# Substitutions in a minibinder against a DUF1579 domain-containing protein

The target was a DUF1579 domain-containing protein from Pseudomonadota.

Target sequence: MNVSMLKLAVSTSIAVSSHLAGATSVQTSPPIQEKHVLTVEDLNKLSFLIGRWSGNAPDGRTFYEEYSRPEPTLMRSQRYKDASFSEAVNGSTVALKDGKLISTWGEFTWVATSVEDGRVSFSPMNAPSSFSWRRVDTDTVEVTQNWTDEKGAAQSYALELKRVQ

Starting binder sequence: MSKKEKLEKLYKRAEKYFKKYGIDLEKLREIKKKVDDPDYDNKFERFAIAFFKKFGIPNSPEEFLILFPYLYIAFNRVEEEE

Folding the sequences together gives this model.
């Protein structure tokens, strides 16, 4: 995986304003985003992660983790030392709290900004990058991280998780 | 906060994170020296891989979310100071 992957996303342009007598009502304040109130049904959309997975670090090391749903409002990831899935090391959680999905790993937290079937994105609250999960197929999930470097350039790195039977 | 202040704050967070593993700026300079080859274009990638092999981290996808950005700013700091 090349760290310097370039992504071109050029599409946005909507700048049409109308001259209306009711202009004061339309665009004077930021819209309230009702979709930011998430529920257990939104956490259910992460169910494609349930199970055991392996992935490869750039230096060739293999890591192993298992996602589970111990409570309706909580998804948990546990890391294991090896492919036996017998000795847990540490892990992370995704919790539904006050209408938000919060991902936590150690001292770092992220909040979900997009939750769709097979694709969930998180923005950092106190971490150096954003990330997303995307279901590629039943046995493959892509984890993508994004950050902005010190020159203002977008940086991205992706790895794959492969389901372990 | 200015761009300069944001970068310094980010570097201090990276430094604090590395300190948990006993990794200081001198160890980062040592890695850079070992992989600093003028014939190679992607110096950061080589530096990061050497770092991962030397210290045996990251051990999870979540730790990659922390380490890549932190390594990127530390690599640039080492380049500027040498």
């Amino acid at each position: 995986m090349n760290v310097s992957m370039l992504k071109l996303a050029v599409s946005t342009s909507i700048a049409v304003s109308s001259h209306l007598a009711g202009a004061t009502s339309v665009q004077t304040s930021p819209p309230i985003q009702e979709k930011h109130v998430l529920t257990v049904e939104d956490l259910n959309k992460l169910s494609f992660l349930i199970g055991r997975w392996s992935g490869n670090a750039p230096d060739g090391r293999t890591f192993y983790e298992e996602y589970s749903r111990p409570e309706p409002t909580l998804m948990r990831s546990q890391r294991y030392k090896d492919a036996s899935f017998s000795e847990a090391v540490n892990g992370s959680t995704v919790a539904l709290k006050d209408g938000k999905l919060i991902s936590t790993w150690g001292e770092f937290t992220w909040v979900a900004t997009s939750v769709e079937d097979g694709r969930v994105s998180f923005s950092p609250m106190n971490a150096p990058s954003s990330f997303s999960w995307r279901r590629v197929d039943t046995d493959t999930v892509e984890v993508t991280q994004n950050w902005t470097d010190e020159k203002g350039a977008a940086q991205s790195y992706a790895l794959e998780l492969k389901r372990v039977q | 906060m200015s761009k300069k202040e944001k970068l310094e704050k980010l570097y201090k967070r990276a430094e604090k994170y590395f300190k948990k593993y006993g990794i200081d700026l001198e160890k980062l300079r040592e890695i850079k020296k070992k992989v600093d080859d003028p014939d190679y274009d992607n110096k950061f990638e080589r530096f990061a891989i050497a770092f991962f092999k030397k210290f045996g981290i990251p051990n999870s996808p979540e730790e990659f979310l922390i380490l890549f950005p932190y390594l990127y700013i530390a690599f640039n700091r080492v380049e500027e100071e040498e």

All structures and outcomes described here were predicted computationally, and none was measured in an experiment.

## 1. Binder Glu62 to Tyr

Glu62, in binder helix 4, lay against target Trp105 and hydrogen-bonded to target Ser92, close to the like charge of target Glu65. Predicted binding improved with Tyr, and this candidate became the running best.

The ring packed against target Ser92, Trp105, Trp110, Phe131 and Trp133, and Tyr62 hydrogen-bonded to target Ser103. It probably helped by filling an aromatic pocket, satisfying a polar partner and removing charge repulsion.

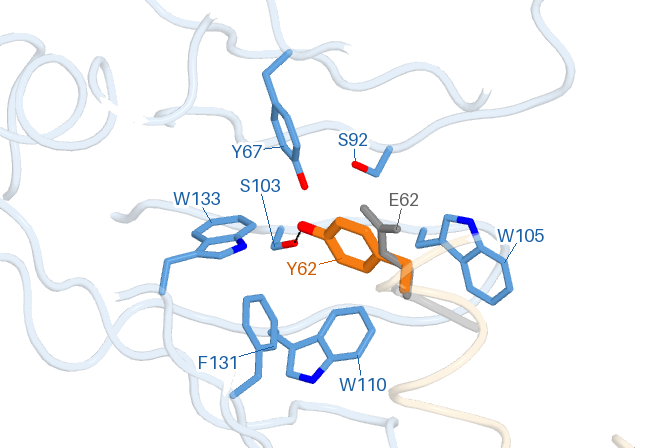
Binder Glu62 (gray) to Tyr (orange), with target residues in blue, including Ser103, Trp105, Trp110 and Phe131. Throughout, dashed lines are the polar contacts of just the one model drawn; the discussion ignores those that don't recur across predictions.

## 2. Binder Tyr62 to Thr and Phe68 to Ile

Tyr62 occupied the aromatic pocket, while Phe68, further along helix 4, touched target Trp147 and Tyr157. Taken together, the substitutions appeared to disfavor binding in the prediction.

Thr62 reached only target Trp105, whereas Ile68 kept both neighbors. A less well filled pocket was a plausible cause, although the two effects were not separated.

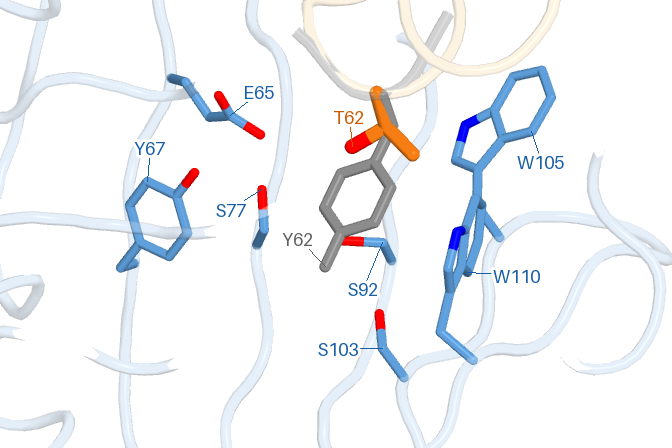
Binder Tyr62 to Thr, with target Ser92, Ser103, Trp105 and Trp110.

## 3. Binder Arg13 to Met and Lys53 to Tyr

Arg13 in helix 1 hydrogen-bonded to the backbone of target Asn126, and Lys53 in helix 3 rested against target Asp59. With Met and Tyr, the candidate was predicted to be a far poorer binder than the running best.

It could not be placed reliably on the target. Losing a hydrogen bond donor or a positive charge beside the aspartate may have contributed.

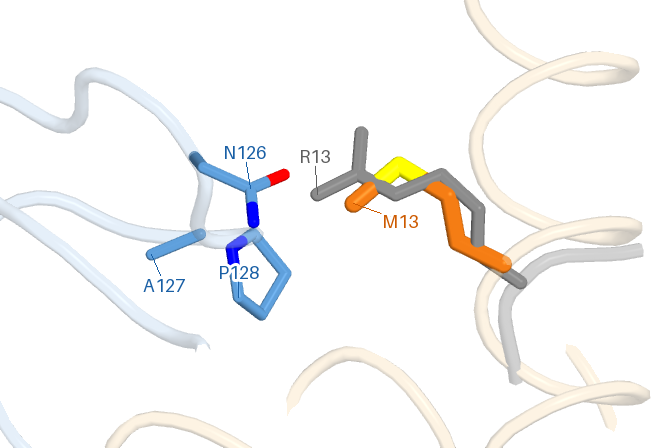
Binder Arg13 to Met, with target Asn126, Ala127 and Pro128.

## 4. Binder Tyr62 to Val

This substitution replaced only the tyrosine that spanned the aromatic pocket and bonded to target Ser103. It amounted to a downgrade in predicted binding.

Val62 touched target Trp105 and Trp110 but lost target Ser92, Ser103, Phe131 and Trp133. Hydrophobicity alone seemed insufficient without the reach or hydroxyl of tyrosine.

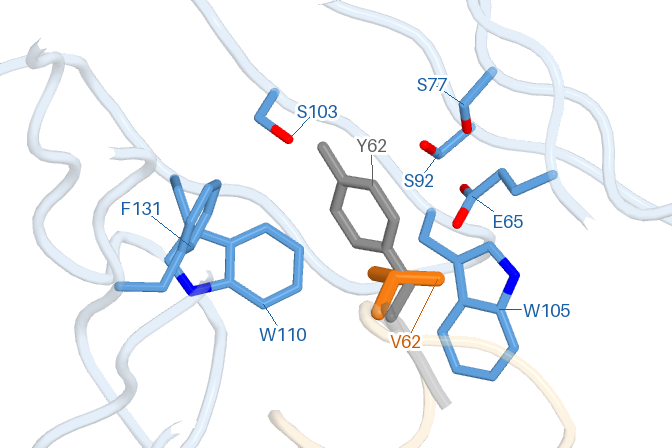
Binder Tyr62 to Val, with target Ser103, Trp105, Trp110 and Phe131.

## 5. Binder Leu65 to Phe

Leu65 in helix 4 contacted target Phe131 and Gln145 and made a backbone hydrogen bond to target Ser129. Tighter binding was computed for Phe, which joined Tyr62 in the running best.

Phe65 kept those contacts and added target Trp110 and Val143. Binder Phe64 and Phe68 also regained contact with target Gln145. The larger ring likely filled hydrophobic space that leucine had left open.

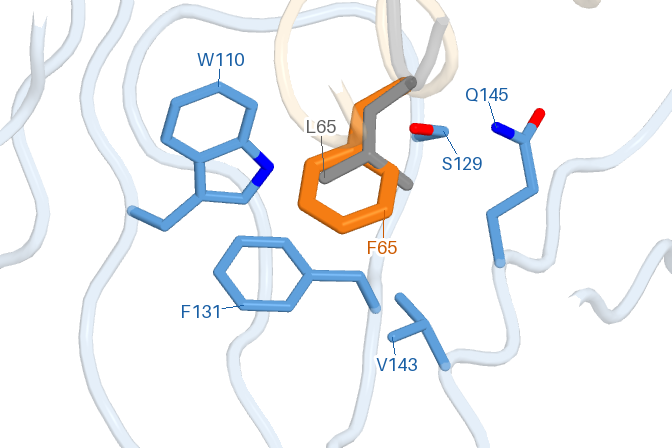
Binder Leu65 to Phe, with target Trp110, Phe131, Val143 and Gln145.

## 6. Binder Lys53 to His and Glu63 to Leu

Lys53 adjoined target Asp59, and Glu63 in helix 4 lay against target Trp105. Predicted binding worsened sharply with His and Leu.

No dependable complex emerged to explain the loss. Mostly neutral histidine may have suited the aspartate less well, but the leucine could equally have been responsible.

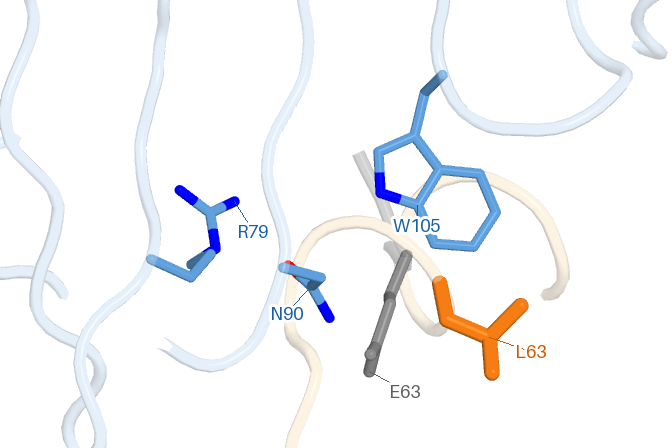
Binder Glu63 to Leu, with target Arg79, Asn90 and Trp105.

## 7. Binder Lys53 to Arg and Phe64 to Leu

Lys53 touched target Asp59. Phe64 in helix 4 contacted target Pro58, Tyr157 and Leu159, with a backbone hydrogen bond to target Gln145. Jointly, Arg and Leu appeared to favor modelled binding, and both were carried forward.

Arg53 added a hydrogen bond to the backbone of target Asp59, while Leu64 retained only target Pro58 and the backbone bond. In the intervening loop, binder Asn59 switched its hydrogen bond from target Arg61 to target Asp59. The gain may have reflected these polar contacts or an easier fit for the smaller leucine, and neither substitution was isolated.

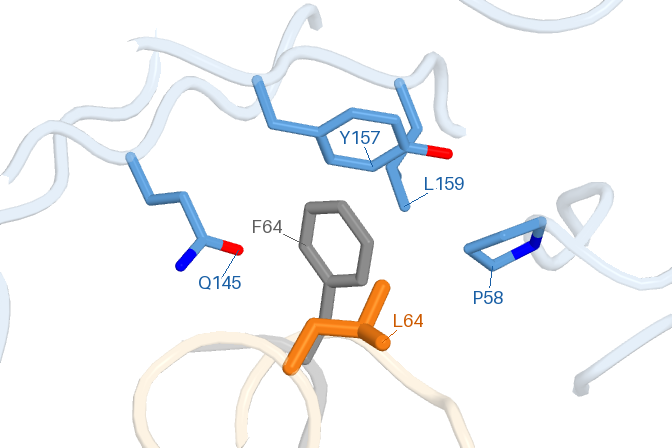
Binder Phe64 to Leu, with target Pro58, Gln145, Tyr157 and Leu159.

## 8. Binder Glu45 to Arg and Asn76 to Tyr

Glu45 in helix 3 had no persistent target contact, and Asn76 in helix 4 only grazed target Glu150. With Arg and Tyr, the candidate was expected to bind better than the running best and replaced it.

Tyr76 packed against target Glu150, which also gained a hydrogen bond from binder Tyr40. Binder Ile49 and Phe52 met target Pro58, although binder Arg53 lost its bond to the target backbone. Better packing around the glutamate was one possible reason. Arg45 found no steady partner but might have acted through overall charge or the binder's fold.

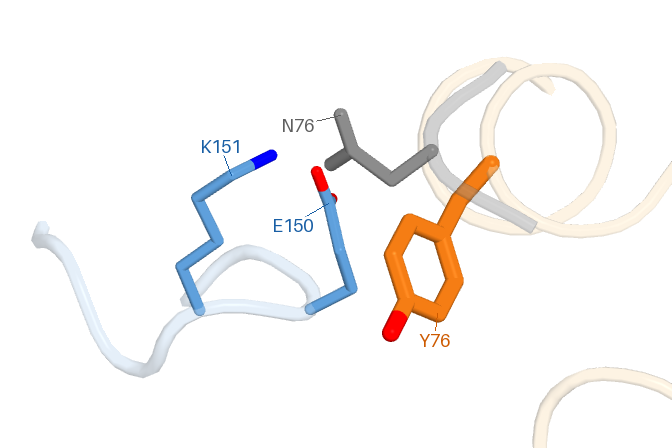
Binder Asn76 to Tyr, with target Glu150 and Lys151.

## 9. Binder Leu7 to Phe and Ile66 to Ala

Leu7 in helix 1 touched target Glu150, and Ile66 in helix 4 nestled among target Trp105, Phe108, Trp110 and Pro128. The pair represented a large downgrade in predicted binding.

The binding geometry was uncertain. Alanine probably left that hydrophobic patch underfilled, though the added bulk of Phe7 could also have interfered.

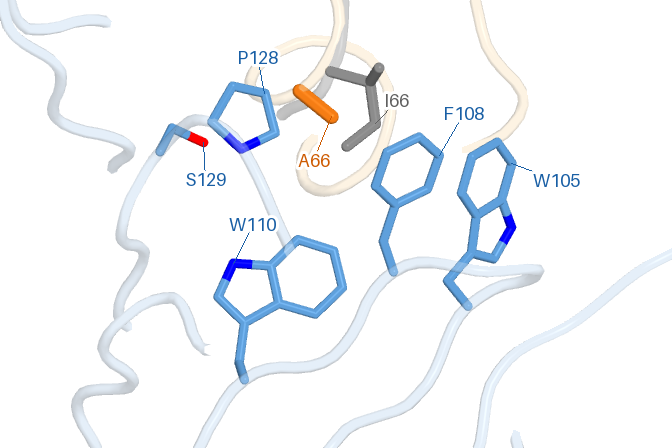
Binder Ile66 to Ala, overlaid on the running best's pose, with target Trp105, Phe108, Trp110 and Pro128.

## 10. Binder Tyr70 to His

Tyr70 in helix 4 rested on target Pro128. Much weaker binding was computed for His.

The candidate had no well-defined placement, and the modest original contact did not explain so large a loss. The smaller, more polar ring may have packed poorly against the proline or within the binder itself.

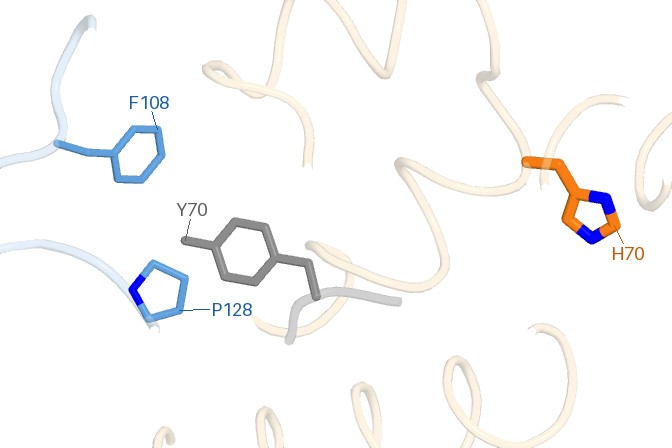
Binder Tyr70 to His, overlaid on the running best's pose, with target Phe108 and Pro128.

## 11. Binder Tyr11 to Arg

Tyr11 in helix 1 made no lasting contact with the target. Predicted binding worsened greatly with Arg.

Arg11 formed a salt bridge with target Glu150, and binder Tyr76 gained contacts with target Asp149 and Lys151. However, binder Tyr40, Lys20 and Gly56 lost their respective polar links to target Glu150, Glu107 and Arg61. Tyr11 may have supported the arrangement of the helices, a role for which a new salt bridge could not compensate.

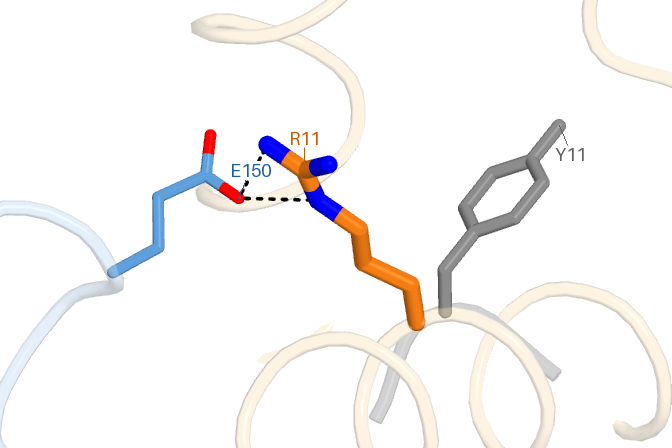
Binder Tyr11 to Arg, with target Glu150.

## 12. Binder Tyr11 to Arg and Ile66 to Val

Tyr11 lacked a steady target partner, whereas Ile66 contacted target Trp105, Phe108, Trp110 and Pro128. In combination, Arg and Val appeared to strongly disfavor modelled binding.

Arg11 again paired with target Glu150 as binder Tyr40 lost its bond there, and the shorter Val66 no longer reached target Trp110. Because Arg11 alone had produced a large loss, the cost of valine remained unclear.

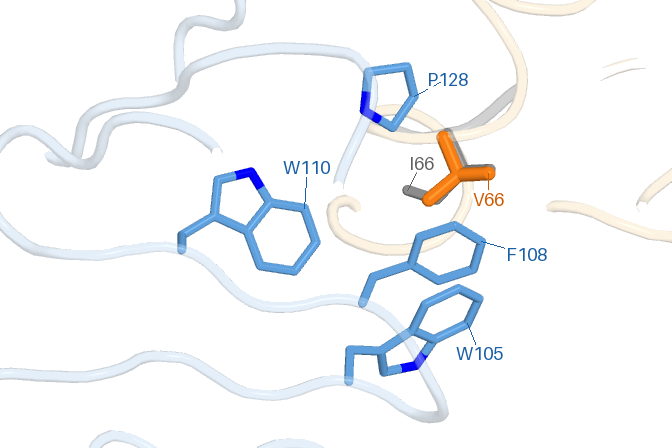
Binder Ile66 to Val, with target Trp105, Phe108, Trp110 and Pro128.

## 13. Binder Tyr62 to Phe and Ile66 to Lys

Both original residues packed against target Trp105 and Trp110, and Tyr62 also bonded to target Ser103. With Phe and Lys, the candidate was predicted to bind far more poorly than the running best.

No reliable arrangement was obtained. Burying a lysine charge among aromatic rings was probably costly, and removing the tyrosine hydroxyl may have added to the penalty.

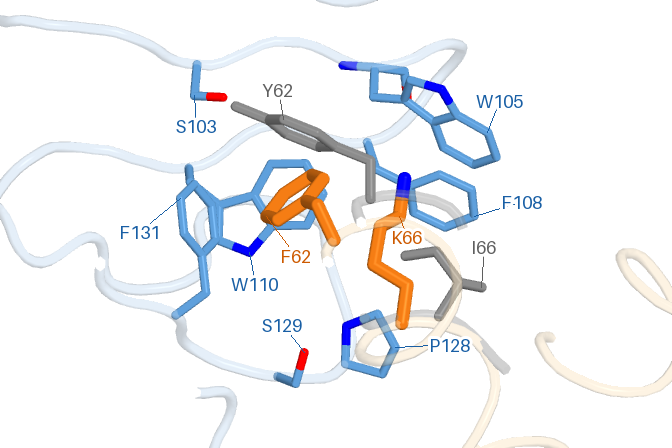
Binder Tyr62 to Phe and Ile66 to Lys, overlaid on the running best's pose, with target Ser103, Trp105, Phe108 and Trp110.

## 14. Binder Pro61 to Asp and Leu64 to Trp

Pro61, at the start of helix 4, touched target Phe63 and Glu65, while Leu64 now lay against target Pro58 and Tyr157. These substitutions were a severe downgrade to expected binding.

The complex could not be modelled with confidence. Aspartate may have been repelled by target Glu65, or tryptophan may have crowded the space held by leucine.

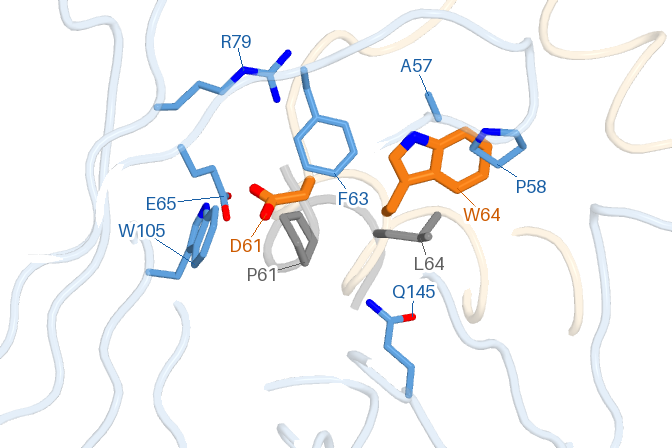
Binder Pro61 to Asp and Leu64 to Trp, with target Pro58, Phe63, Glu65 and Gln145.

## 15. Binder Tyr62 to Trp

Tyr62 still filled the aromatic pocket and hydrogen-bonded to target Ser103. Far weaker binding was computed for Trp.

Trp62 kept the same packing partners but bonded to target Ser92 instead. Elsewhere, target Glu150 lost its bond to binder Tyr40 and gained a salt bridge with binder Arg77. These changes did not fully explain the size of the loss. Together with the Thr and Val candidates, they suggested that the pocket favored tyrosine's particular shape and hydroxyl position over bulk alone.

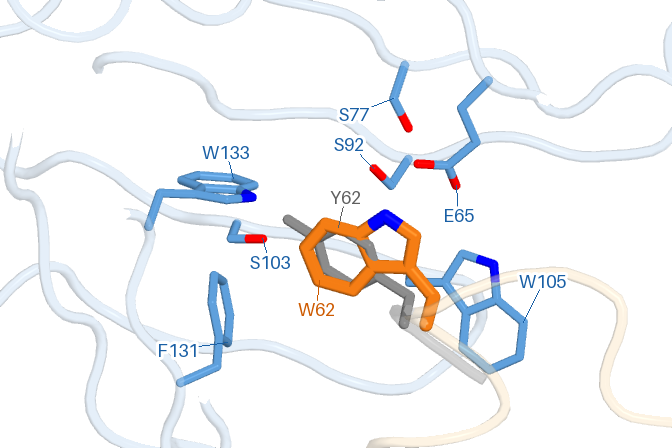
Binder Tyr62 to Trp, with target Ser92, Ser103, Trp105, Phe131 and Trp133.

## 16. Binder Phe68 to Arg and Pro69 to Met

In helix 4, Phe68 contacted target Pro58, Gln145, Trp147 and Tyr157, and Pro69 contacted target Pro128 and Trp147. Taken as a pair, Arg and Met appeared to disfavor predicted binding heavily.

The new contacts could not be established. Arginine would have brought charge to a largely nonpolar surface, and replacing proline might have reshaped the helix.

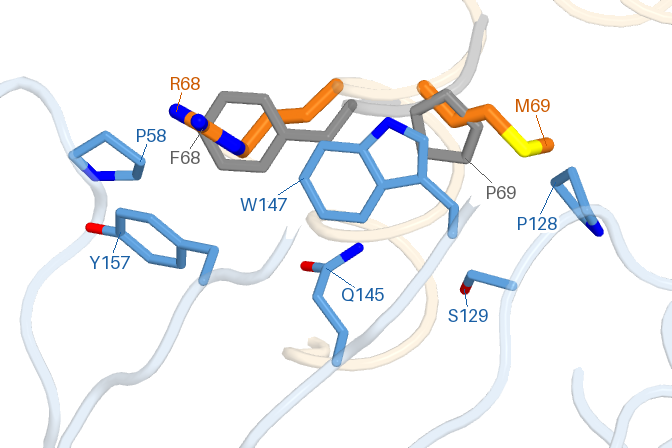
Binder Phe68 to Arg and Pro69 to Met, overlaid on the running best's pose, with target Pro128, Trp147 and Tyr157.

## 17. Binder Phe65 to Ile and Ile66 to Leu

Phe65 lay against target Trp110, Phe131, Val143 and Gln145, and Ile66 against target Trp105, Phe108, Trp110 and Pro128. Together, Ile and Leu appeared highly unfavorable for binding in the prediction.

No trustworthy binding mode was found, although both side chains remained hydrophobic. This suggested that shape mattered, whether the ring at binder position 65, the branching at position 66, or both.

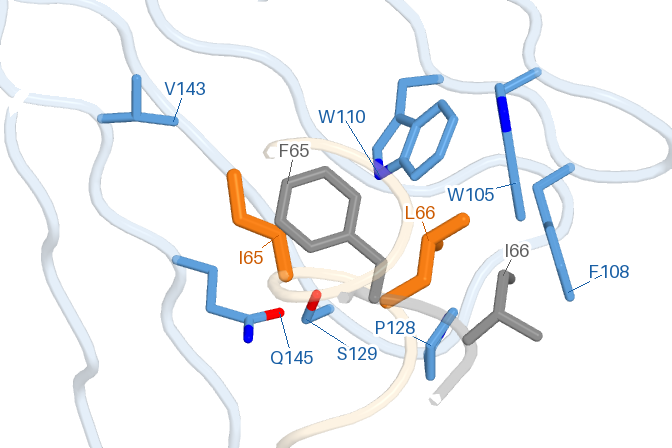
Binder Phe65 to Ile and Ile66 to Leu, with target Trp105, Phe108, Trp110 and Val143.

## Final design and target preferences

Candidate 8 was the overall best, with far better predicted binding than the starting design and a confidently modelled interface. It carried Glu45 to Arg, Lys53 to Arg, Glu62 to Tyr, Phe64 to Leu, Leu65 to Phe and Asn76 to Tyr.

Final binder sequence: MSKKEKLEKLYKRAEKYFKKYGIDLEKLREIKKKVDDPDYDNKFRRFAIAFFRKFGIPNSPYELFILFPYLYIAFYRVEEEE

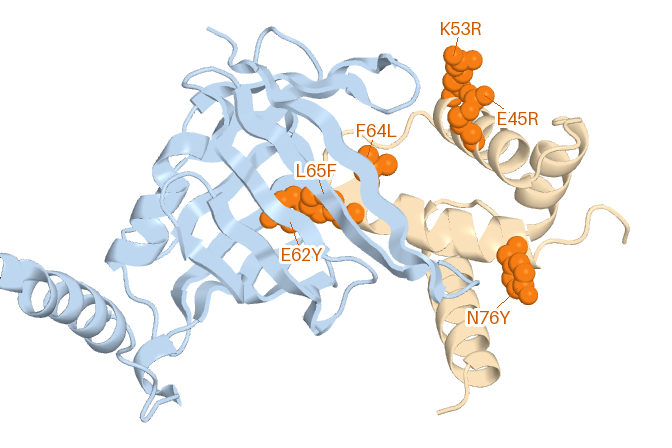
The final complex, with the target in pale blue, the binder in pale orange and side chains that differ from the start as orange spheres.

The predictions favored a close fit between binder helix 4 and the aromatic face of the target's strands. The clearest preferences were for binder Tyr62, which combined ring packing with a hydrogen bond to target Ser103, and binder Phe65, which reached target Trp110 and Val143. Single substitutions also supported keeping binder Tyr70 and Tyr11, despite the latter's lack of steady target contact.

Evidence from paired substitutions was less specific. It favored retaining the nonpolar binder residues Pro61, Leu64, Ile66, Phe68 and Pro69, a positive side chain at binder position 53 beside target Asp59, and tyrosine at binder position 76 against target Glu150. The predictions argued against smaller or bulkier replacements for binder Tyr62, new charges on the hydrophobic face, and gaining a salt bridge at the expense of established contacts.